# Side-chain requirements of a minibinder for a CesT family chaperone

A site that combines exposed hydrophobic side chains, a glycine-rich loop and several arginines poses a mixed chemical problem: a binder must cover nonpolar surface while accommodating backbone polarity and charge. The site considered here belongs to a CesT family type III secretion system chaperone from Castellaniella, and the binder is a 91-residue miniprotein. All structures and outcomes are computed rather than measured, with each mutation judged by how a predictive model rates the resulting interface.

Target sequence: MKMSAENKDYENALKNLAAHVGVDEAALLRSGELTIDGVPVGLSLEPGTEAEPVIQVFCPVGMIPQDSADHVHRELLRANAFGVGTGGATFGVQKNTGRVVLAQRLKAESGAQALARTMRHLAGLAQIWQRQLGLQA

Starting binder: MSKSEKLKEEFKKEMFKLLDEFEKKPTRKVAKKMVKVLEKFKKKGILYSPALPAVFKHSLDVIWEEAESKEEADRKLRKQASRFRKYVESQ

In silico complex, binder last:
């Protein structure tokens, strides 16, 4: 019962986001994704946070060329260390694909404007870092 | 003092002055000056990444574009400045 009500907070956050950015609500709830300036930005409910829902916001940055992997990994770690290169987000590398991703978490209660700002911020960072690191889509 | 150490001290001096000004009054004018200083020292090879000027600019621009009030913008801009100050202090 209480867990069901708190799961609705995630759905309401996505509904409010859809209204804020002017996209179809049902489509956003189905996909969990918006494309911003050509960058797919995903949303999901973080498992285990049903009592205080946390939204994971994430987007792909690109694939690391094999001949530059050491250089790229070091740059990613430096950017993570101060948060300055990520604006408060975190770089990760997906285990199965090796794809670089940017991710940031925020509470569902933060509101549609904060969520939209986070998504747009990550989309732009992804483009900047893809270009800077020579990553492939 | 080596050339690299001298450059880092110049970077710190210029950036701390602008960060102090920005934290008192976070304006687009001061942000532009900070980005110009970042571009200057990017060319001198002392930034941790050549992406830093573009990343910093983008992060601030998004705050100005999305904030619903001046008070919200100022709070978020100061938070970004505080994060950036820690980087500058580590140089």
């Amino acid at each position: 019962m209480k867990m069901s009500a708190e799961n609705k907070d995630y759905e309401n956050a996505l509904k409010n986001l859809a209204a804020h950015v002017g996209v179809d609500e049902a489509a956003l709830l189905r996909s969990g994704e918006l494309t911003i300036d050509g960058v797919p930005v995903g949303l999901s409910l973080e498992p285990g946070t049903e009592a205080e829902p946390v939204i994971q916001v994430f987007c792909p940055v690109g694939m690391i060329p094999q001949d530059s992997a050491d250089h790229v990994h070091r740059e990613l770690l430096r950017a993570n260390a101060f948060g300055v290169g990520t604006g408060g987000a975190t770089f990760g590398v997906q285990k199965n694909t090796g794809r670089v991703v940017l991710a940031q978490r925020l509470k569902a209660e933060s509101g549609a404007q904060a969520l939209a700002r986070t998504m747009r911020h990550l989309a732009g960072l992804a483009q900047i870092w893809q270009r800077q690191l020579g990553l492939q889509a | 003092m080596s050339k690299s150490e001298k450059l880092k001290e110049e970077f710190k001096k210029e950036m701390f002055k602008l960060l102090d000004e920005f934290e008192k009054k976070p304006t687009r004018k001061v942000a532009k000056k900070m980005v110009k200083v970042l571009e200057k020292f990017k060319k001198k090879g002392i930034l941790y990444s050549p992406a830093l000027p573009a990343v910093f600019k983008h992060s601030l621009d998004v705050i100005w574009e999305e904030a619903e009030s001046k008070e919200e913008a100022d709070r978020k801009l100061r938070k970004q400045a505080s994060r950036f100050r820690k980087y500058v202090e580590s140089q």

Each trial mutates the template, meaning the best design so far, which is initially the starting binder.

## 1. V62E

With V62E, predicted binding is essentially unchanged. Val62, in the binder's third helix, rests against the target's Arg117 and His121. Glutamate hydrogen-bonds to His121 but leaves Arg117, while several contacts elsewhere form or break. These changes may offset one another, and valine is retained.

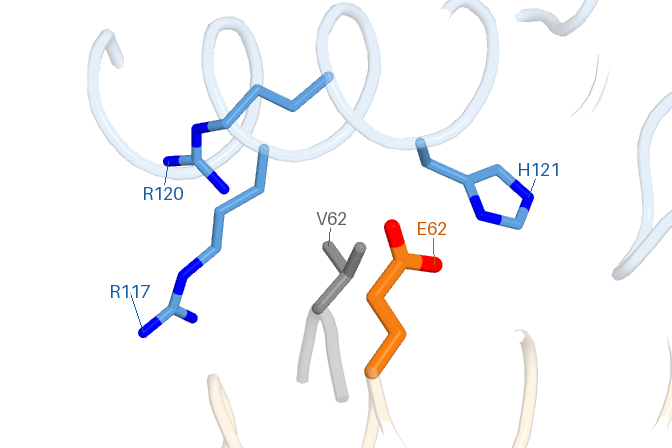
V62E, with the old side chain in gray, the new in orange, and target residues Arg117, Arg120 and His121 in blue. Throughout, dashed lines are the polar contacts of just the one model drawn; some don't hold up in repeat predictions, and the text doesn't count them.

## 2. S59N

S59N is predicted to weaken binding. Ser59, also in helix 3, touches and hydrogen-bonds to the target's His121. The variant cannot be placed reliably, so it is only an inference that the larger amide fits this position poorly.

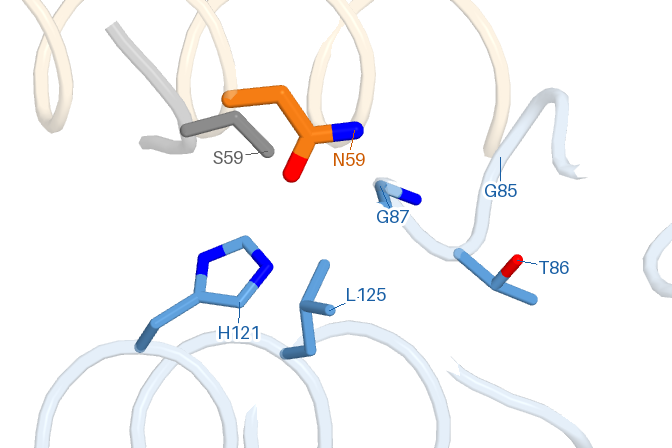
S59N near target residues His121, Leu125 and Gly85 to Gly87.

## 3. R83Y

R83Y comes out behind in the prediction. Arg83, in binder helix 4, lies against Gly83 and Val84 of the target loop. A rigid ring may follow this loop less readily, although the variant's pose is too uncertain to show it.

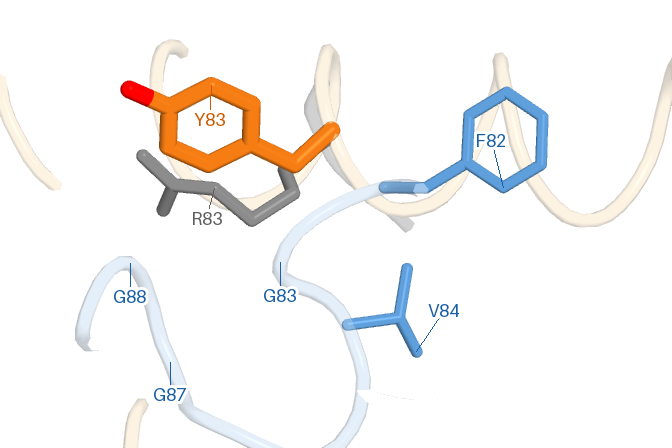
R83Y with the target's Phe82, Gly83, Val84, Gly87 and Gly88.

## 4. R83L

Predicted binding is reduced by R83L. Leucine offers a branched hydrocarbon where arginine meets the target's Gly83 and Val84. No dependable structure emerges, but the loop's backbone may be poorly served by a wholly nonpolar neighbour.

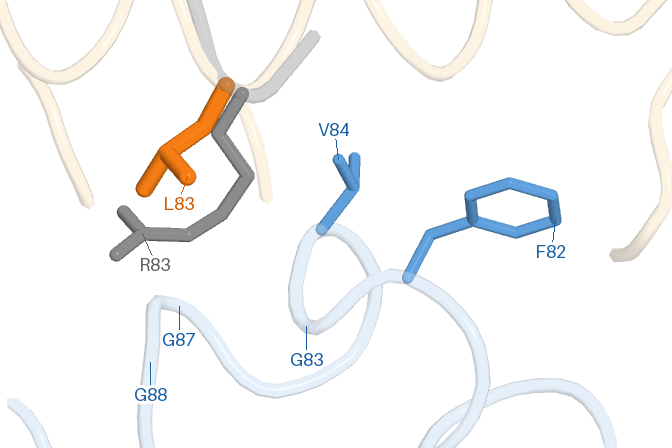
R83L beside the target loop, including Gly83 and Val84.

## 5. S49K

The S49K variant is predicted to bind far worse. Ser49 sits in the binder loop before helix 3, against the target's Trp129. Lysine's contacts cannot be assigned, but it plausibly brings positive charge too near that ring and the target's Arg78.

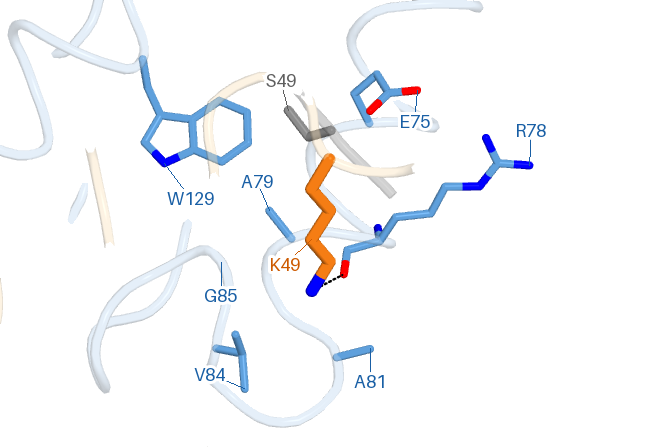
S49K among target residues including Glu75, Arg78, Gly85 and Trp129.

## 6. Y48N

Y48N is predicted to weaken binding. In the same binder loop, Tyr48 covers the target's Arg78 and Ala79 and hydrogen-bonds to the Gly85 backbone. Asparagine may be too short to do likewise, though no trustworthy pose is available to confirm this.

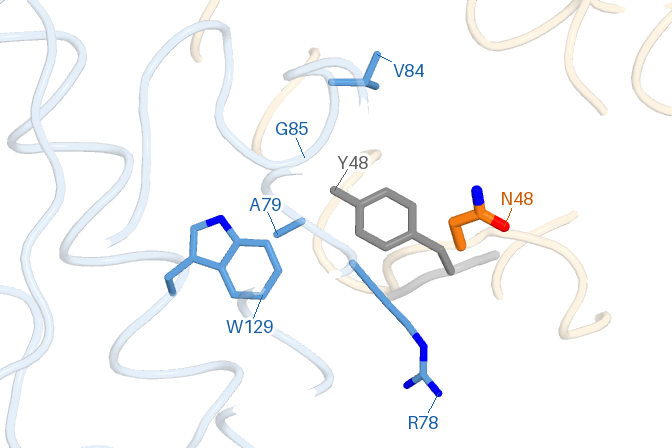
Y48N with target residues including Arg78, Ala79 and Gly85.

## 7. A54Y

A54Y comes out behind the template in the prediction. Ala54, in binder helix 3, presents its methyl group to the target's Ile128. The variant's placement is uncertain, but an aromatic ring could crowd this close approach between helices.

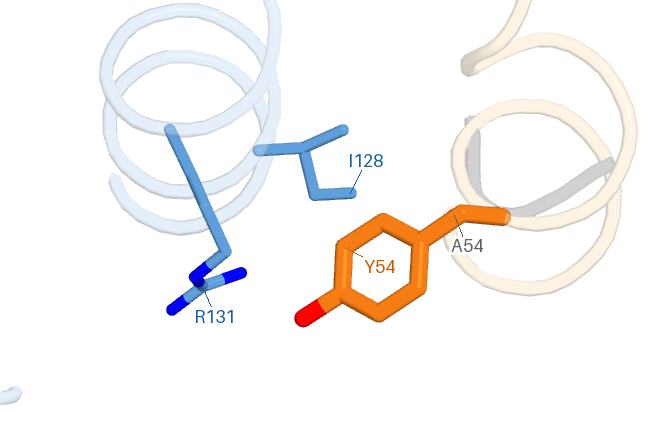
A54Y laid onto the earlier design's pose, with the target's Ile128 and Arg131.

## 8. V62D

With V62D, predicted binding is reduced. The valine touching the target's Arg117 and His121 is removed, and the model cannot settle on a pose. Since glutamate is tolerated, charge alone is an unlikely cause; aspartate may hold its carboxylate too near the binder backbone to interact usefully. The starting binder remains the template.

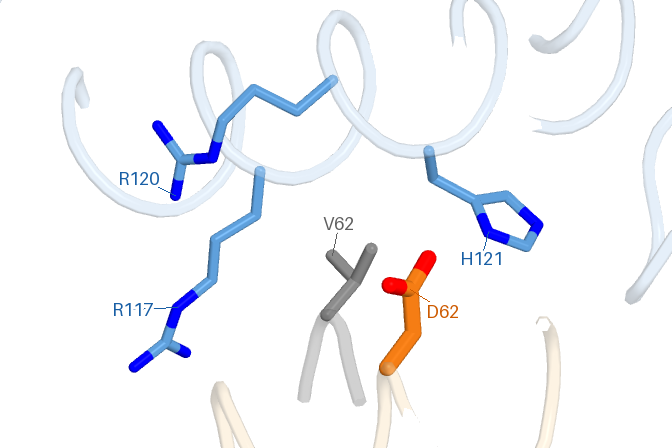
V62D facing the target's Arg117, Arg120 and His121.

## 9. E66T

E66T is predicted to strengthen binding greatly. Glu66, at the end of binder helix 3, lies against the target's Arg117, forms a salt bridge with Arg120 and makes a backbone hydrogen bond to Gln113. Threonine gives up the salt bridge, keeps the other contacts and adds a hydrogen bond to Arg117. The binder's Glu72 also gains one to Gln113. A compact polar side chain may let this end of the helix seat better, and the variant becomes the template.

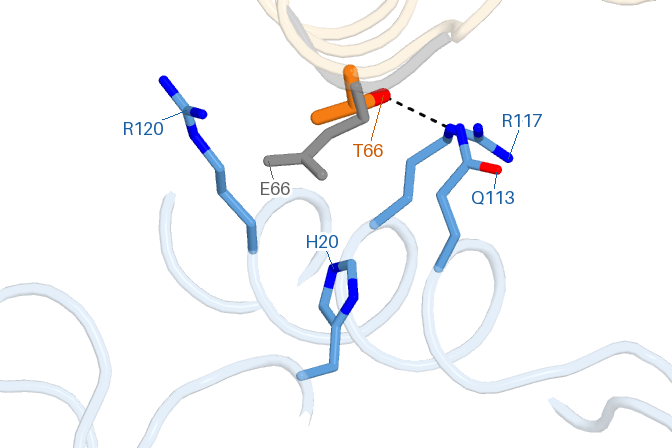
E66T with target residues His20, Gln113, Arg117 and Arg120.

## 10. R83Y

On the new template, the R83Y variant is predicted to bind far worse. Arginine here spans the target's Phe82, Gly83, Val84, Gly87 and Gly88, whereas tyrosine only grazes Val84. The binder's His58 and Ser59 also lose their packing against target His121, and Thr66 loses its hydrogen bond to Arg117, suggesting a disturbance that spreads across the interface.

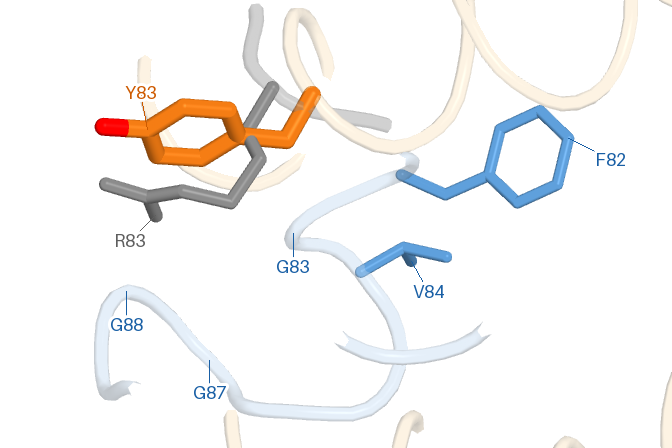
R83Y alongside target residues Phe82 to Val84, Gly87 and Gly88.

## 11. Y48D, S49I and F84L

Together, Y48D, S49I and F84L come out far ahead in the prediction. Asp48 keeps the contact with target Arg78 that tyrosine makes in this template. Where serine meets only the target's Trp129, Ile49 also reaches Arg78 and Gly85. In binder helix 4, Leu84 retains little of phenylalanine's contact with the target's Val84, while Gln80 gains contact with target Gly87. Broader nonpolar packing by isoleucine is a plausible contribution, but no mutation is isolated here. All three enter the template.

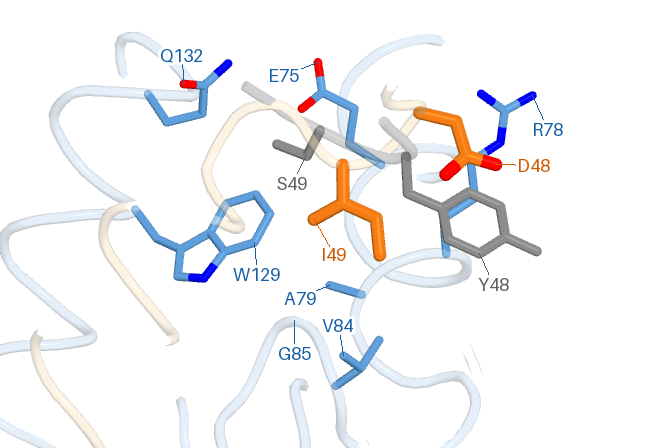
S49I and Y48D with target residues including Arg78, Gly85 and Trp129.

## 12. R83K

R83K is predicted to weaken binding. Arginine now touches the target's Gly83, Gly87 and Gly88, while lysine touches Val84 and Gly88. The binder's Ser59 disengages from target His121, and Thr66 loses its hydrogen bond to Arg117. Positive charge alone therefore seems insufficient at position 83.

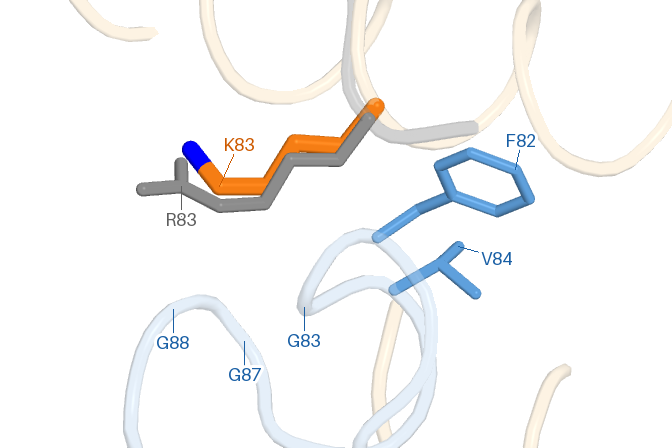
R83K near target residues including Gly83, Val84, Gly87 and Gly88.

## 13. V62I

V62I leaves predicted binding about the same. Isoleucine preserves valine's contacts with the target's Arg117 and His121 and extends to Arg120, but the binder's Thr66 no longer hydrogen-bonds to Arg117. Gain and loss may cancel, and the template keeps valine.

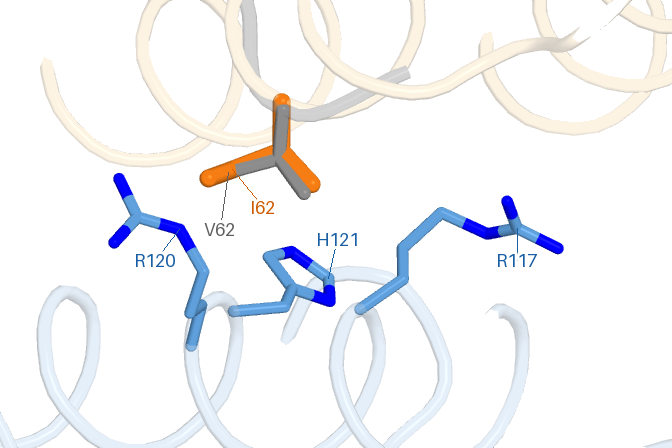
V62I beside target residues Arg117, Arg120 and His121.

## 14. K76L

Predicted binding is improved by K76L. Lys76, in binder helix 4, lies against the target's Arg117, placing two positive charges close together. Leucine maintains the contact without the charge, so relief of repulsion is the likely explanation. The mutation is carried forward.

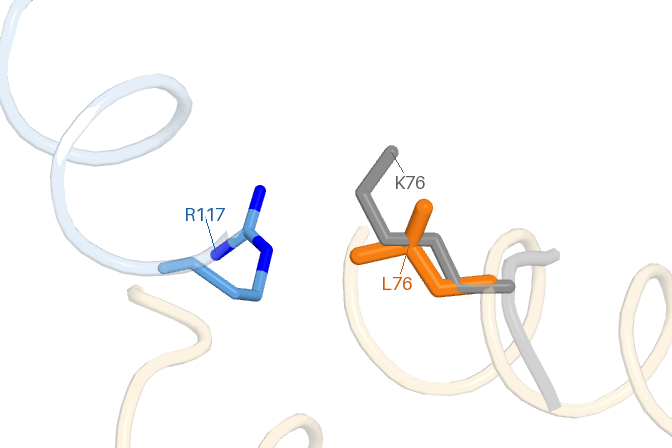
K76L next to the target's Arg117.

## 15. I49E

The I49E variant is predicted to bind worse. Of isoleucine's target partners, Arg78, Gly85 and Trp129, glutamate keeps only Arg78. The binder's Gln80 and Lys86 also lose packing against the target loop, although its Pro50 gains contact with Gln132. With the earlier lysine result, this suggests that position 49 suits nonpolar packing better than a long side chain of either charge.

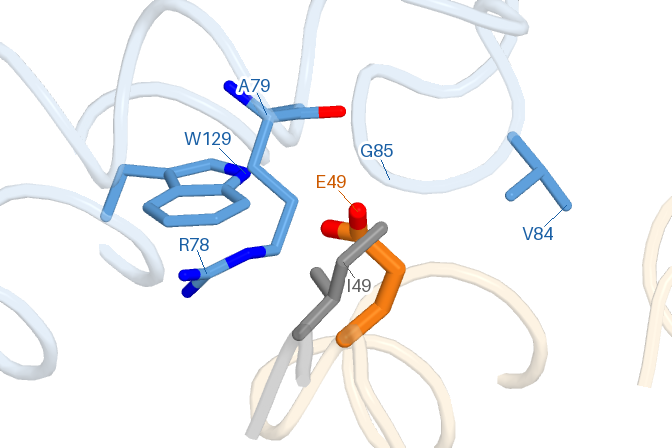
I49E with the target's Arg78, Ala79, Val84, Gly85 and Trp129.

## 16. R83N

R83N comes out roughly level in the prediction. Asparagine exchanges arginine's contacts with the target's Gly83, Gly87 and Gly88 for one with Val84, against which the binder's Leu84 now also settles. The contacts do not clearly explain why asparagine is tolerated when lysine is not. The template keeps arginine.

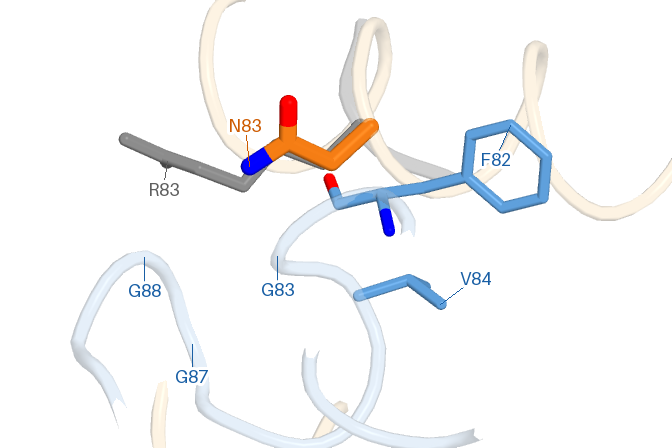
R83N beside the target's Phe82, Gly83, Val84, Gly87 and Gly88.

## The final design and the target's preferences

The best design is that of trial 14, carrying Y48D, S49I, E66T, K76L and F84L. It is predicted to bind far better than the starting binder, and its interface is modelled with confidence.

Final binder: MSKSEKLKEEFKKEMFKLLDEFEKKPTRKVAKKMVKVLEKFKKKGILDIPALPAVFKHSLDVIWETAESKEEADRLLRKQASRLRKYVESQ

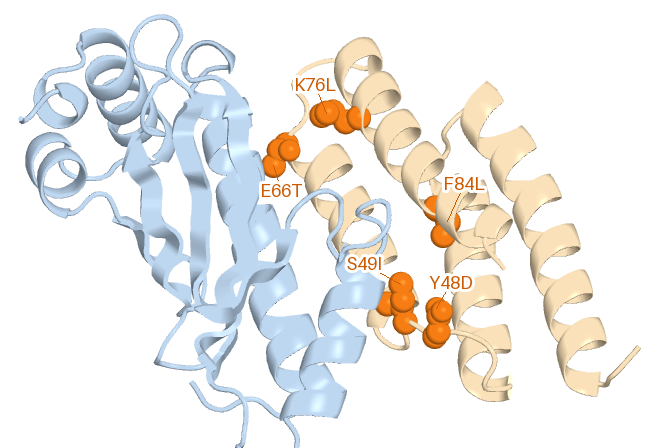
The whole final complex, with the target in pale blue, the binder in pale orange and side chains that differ from the start as orange spheres.

Binder helix 3 carries the centre of the modelled interface. Its small nonpolar Ala51, Ala54 and Val55 cover the target's Leu125, Ile128 and Trp129, while His58 and Ser59 hydrogen-bond to target His121. Helix 4 follows the target's glycine-rich loop through Gln80, Arg83, Lys86, Tyr87 and Ser90.

The predictions favor a hydrophobic side chain at binder position 49, between the target's Arg78 and Trp129. Around target Arg117, they favor compact, polar threonine at binder position 66 and uncharged leucine at 76, with valine, isoleucine or glutamate acceptable at 62. Arginine or asparagine suits position 83, while Asp48 and Leu84 are supported only in combination with Ile49. The predictions argue against lysine or glutamate at 49, enlarging Ala54 to tyrosine or Ser59 to asparagine, asparagine at 48, aspartate at 62, positive charge at 76, and tyrosine, leucine or lysine at 83.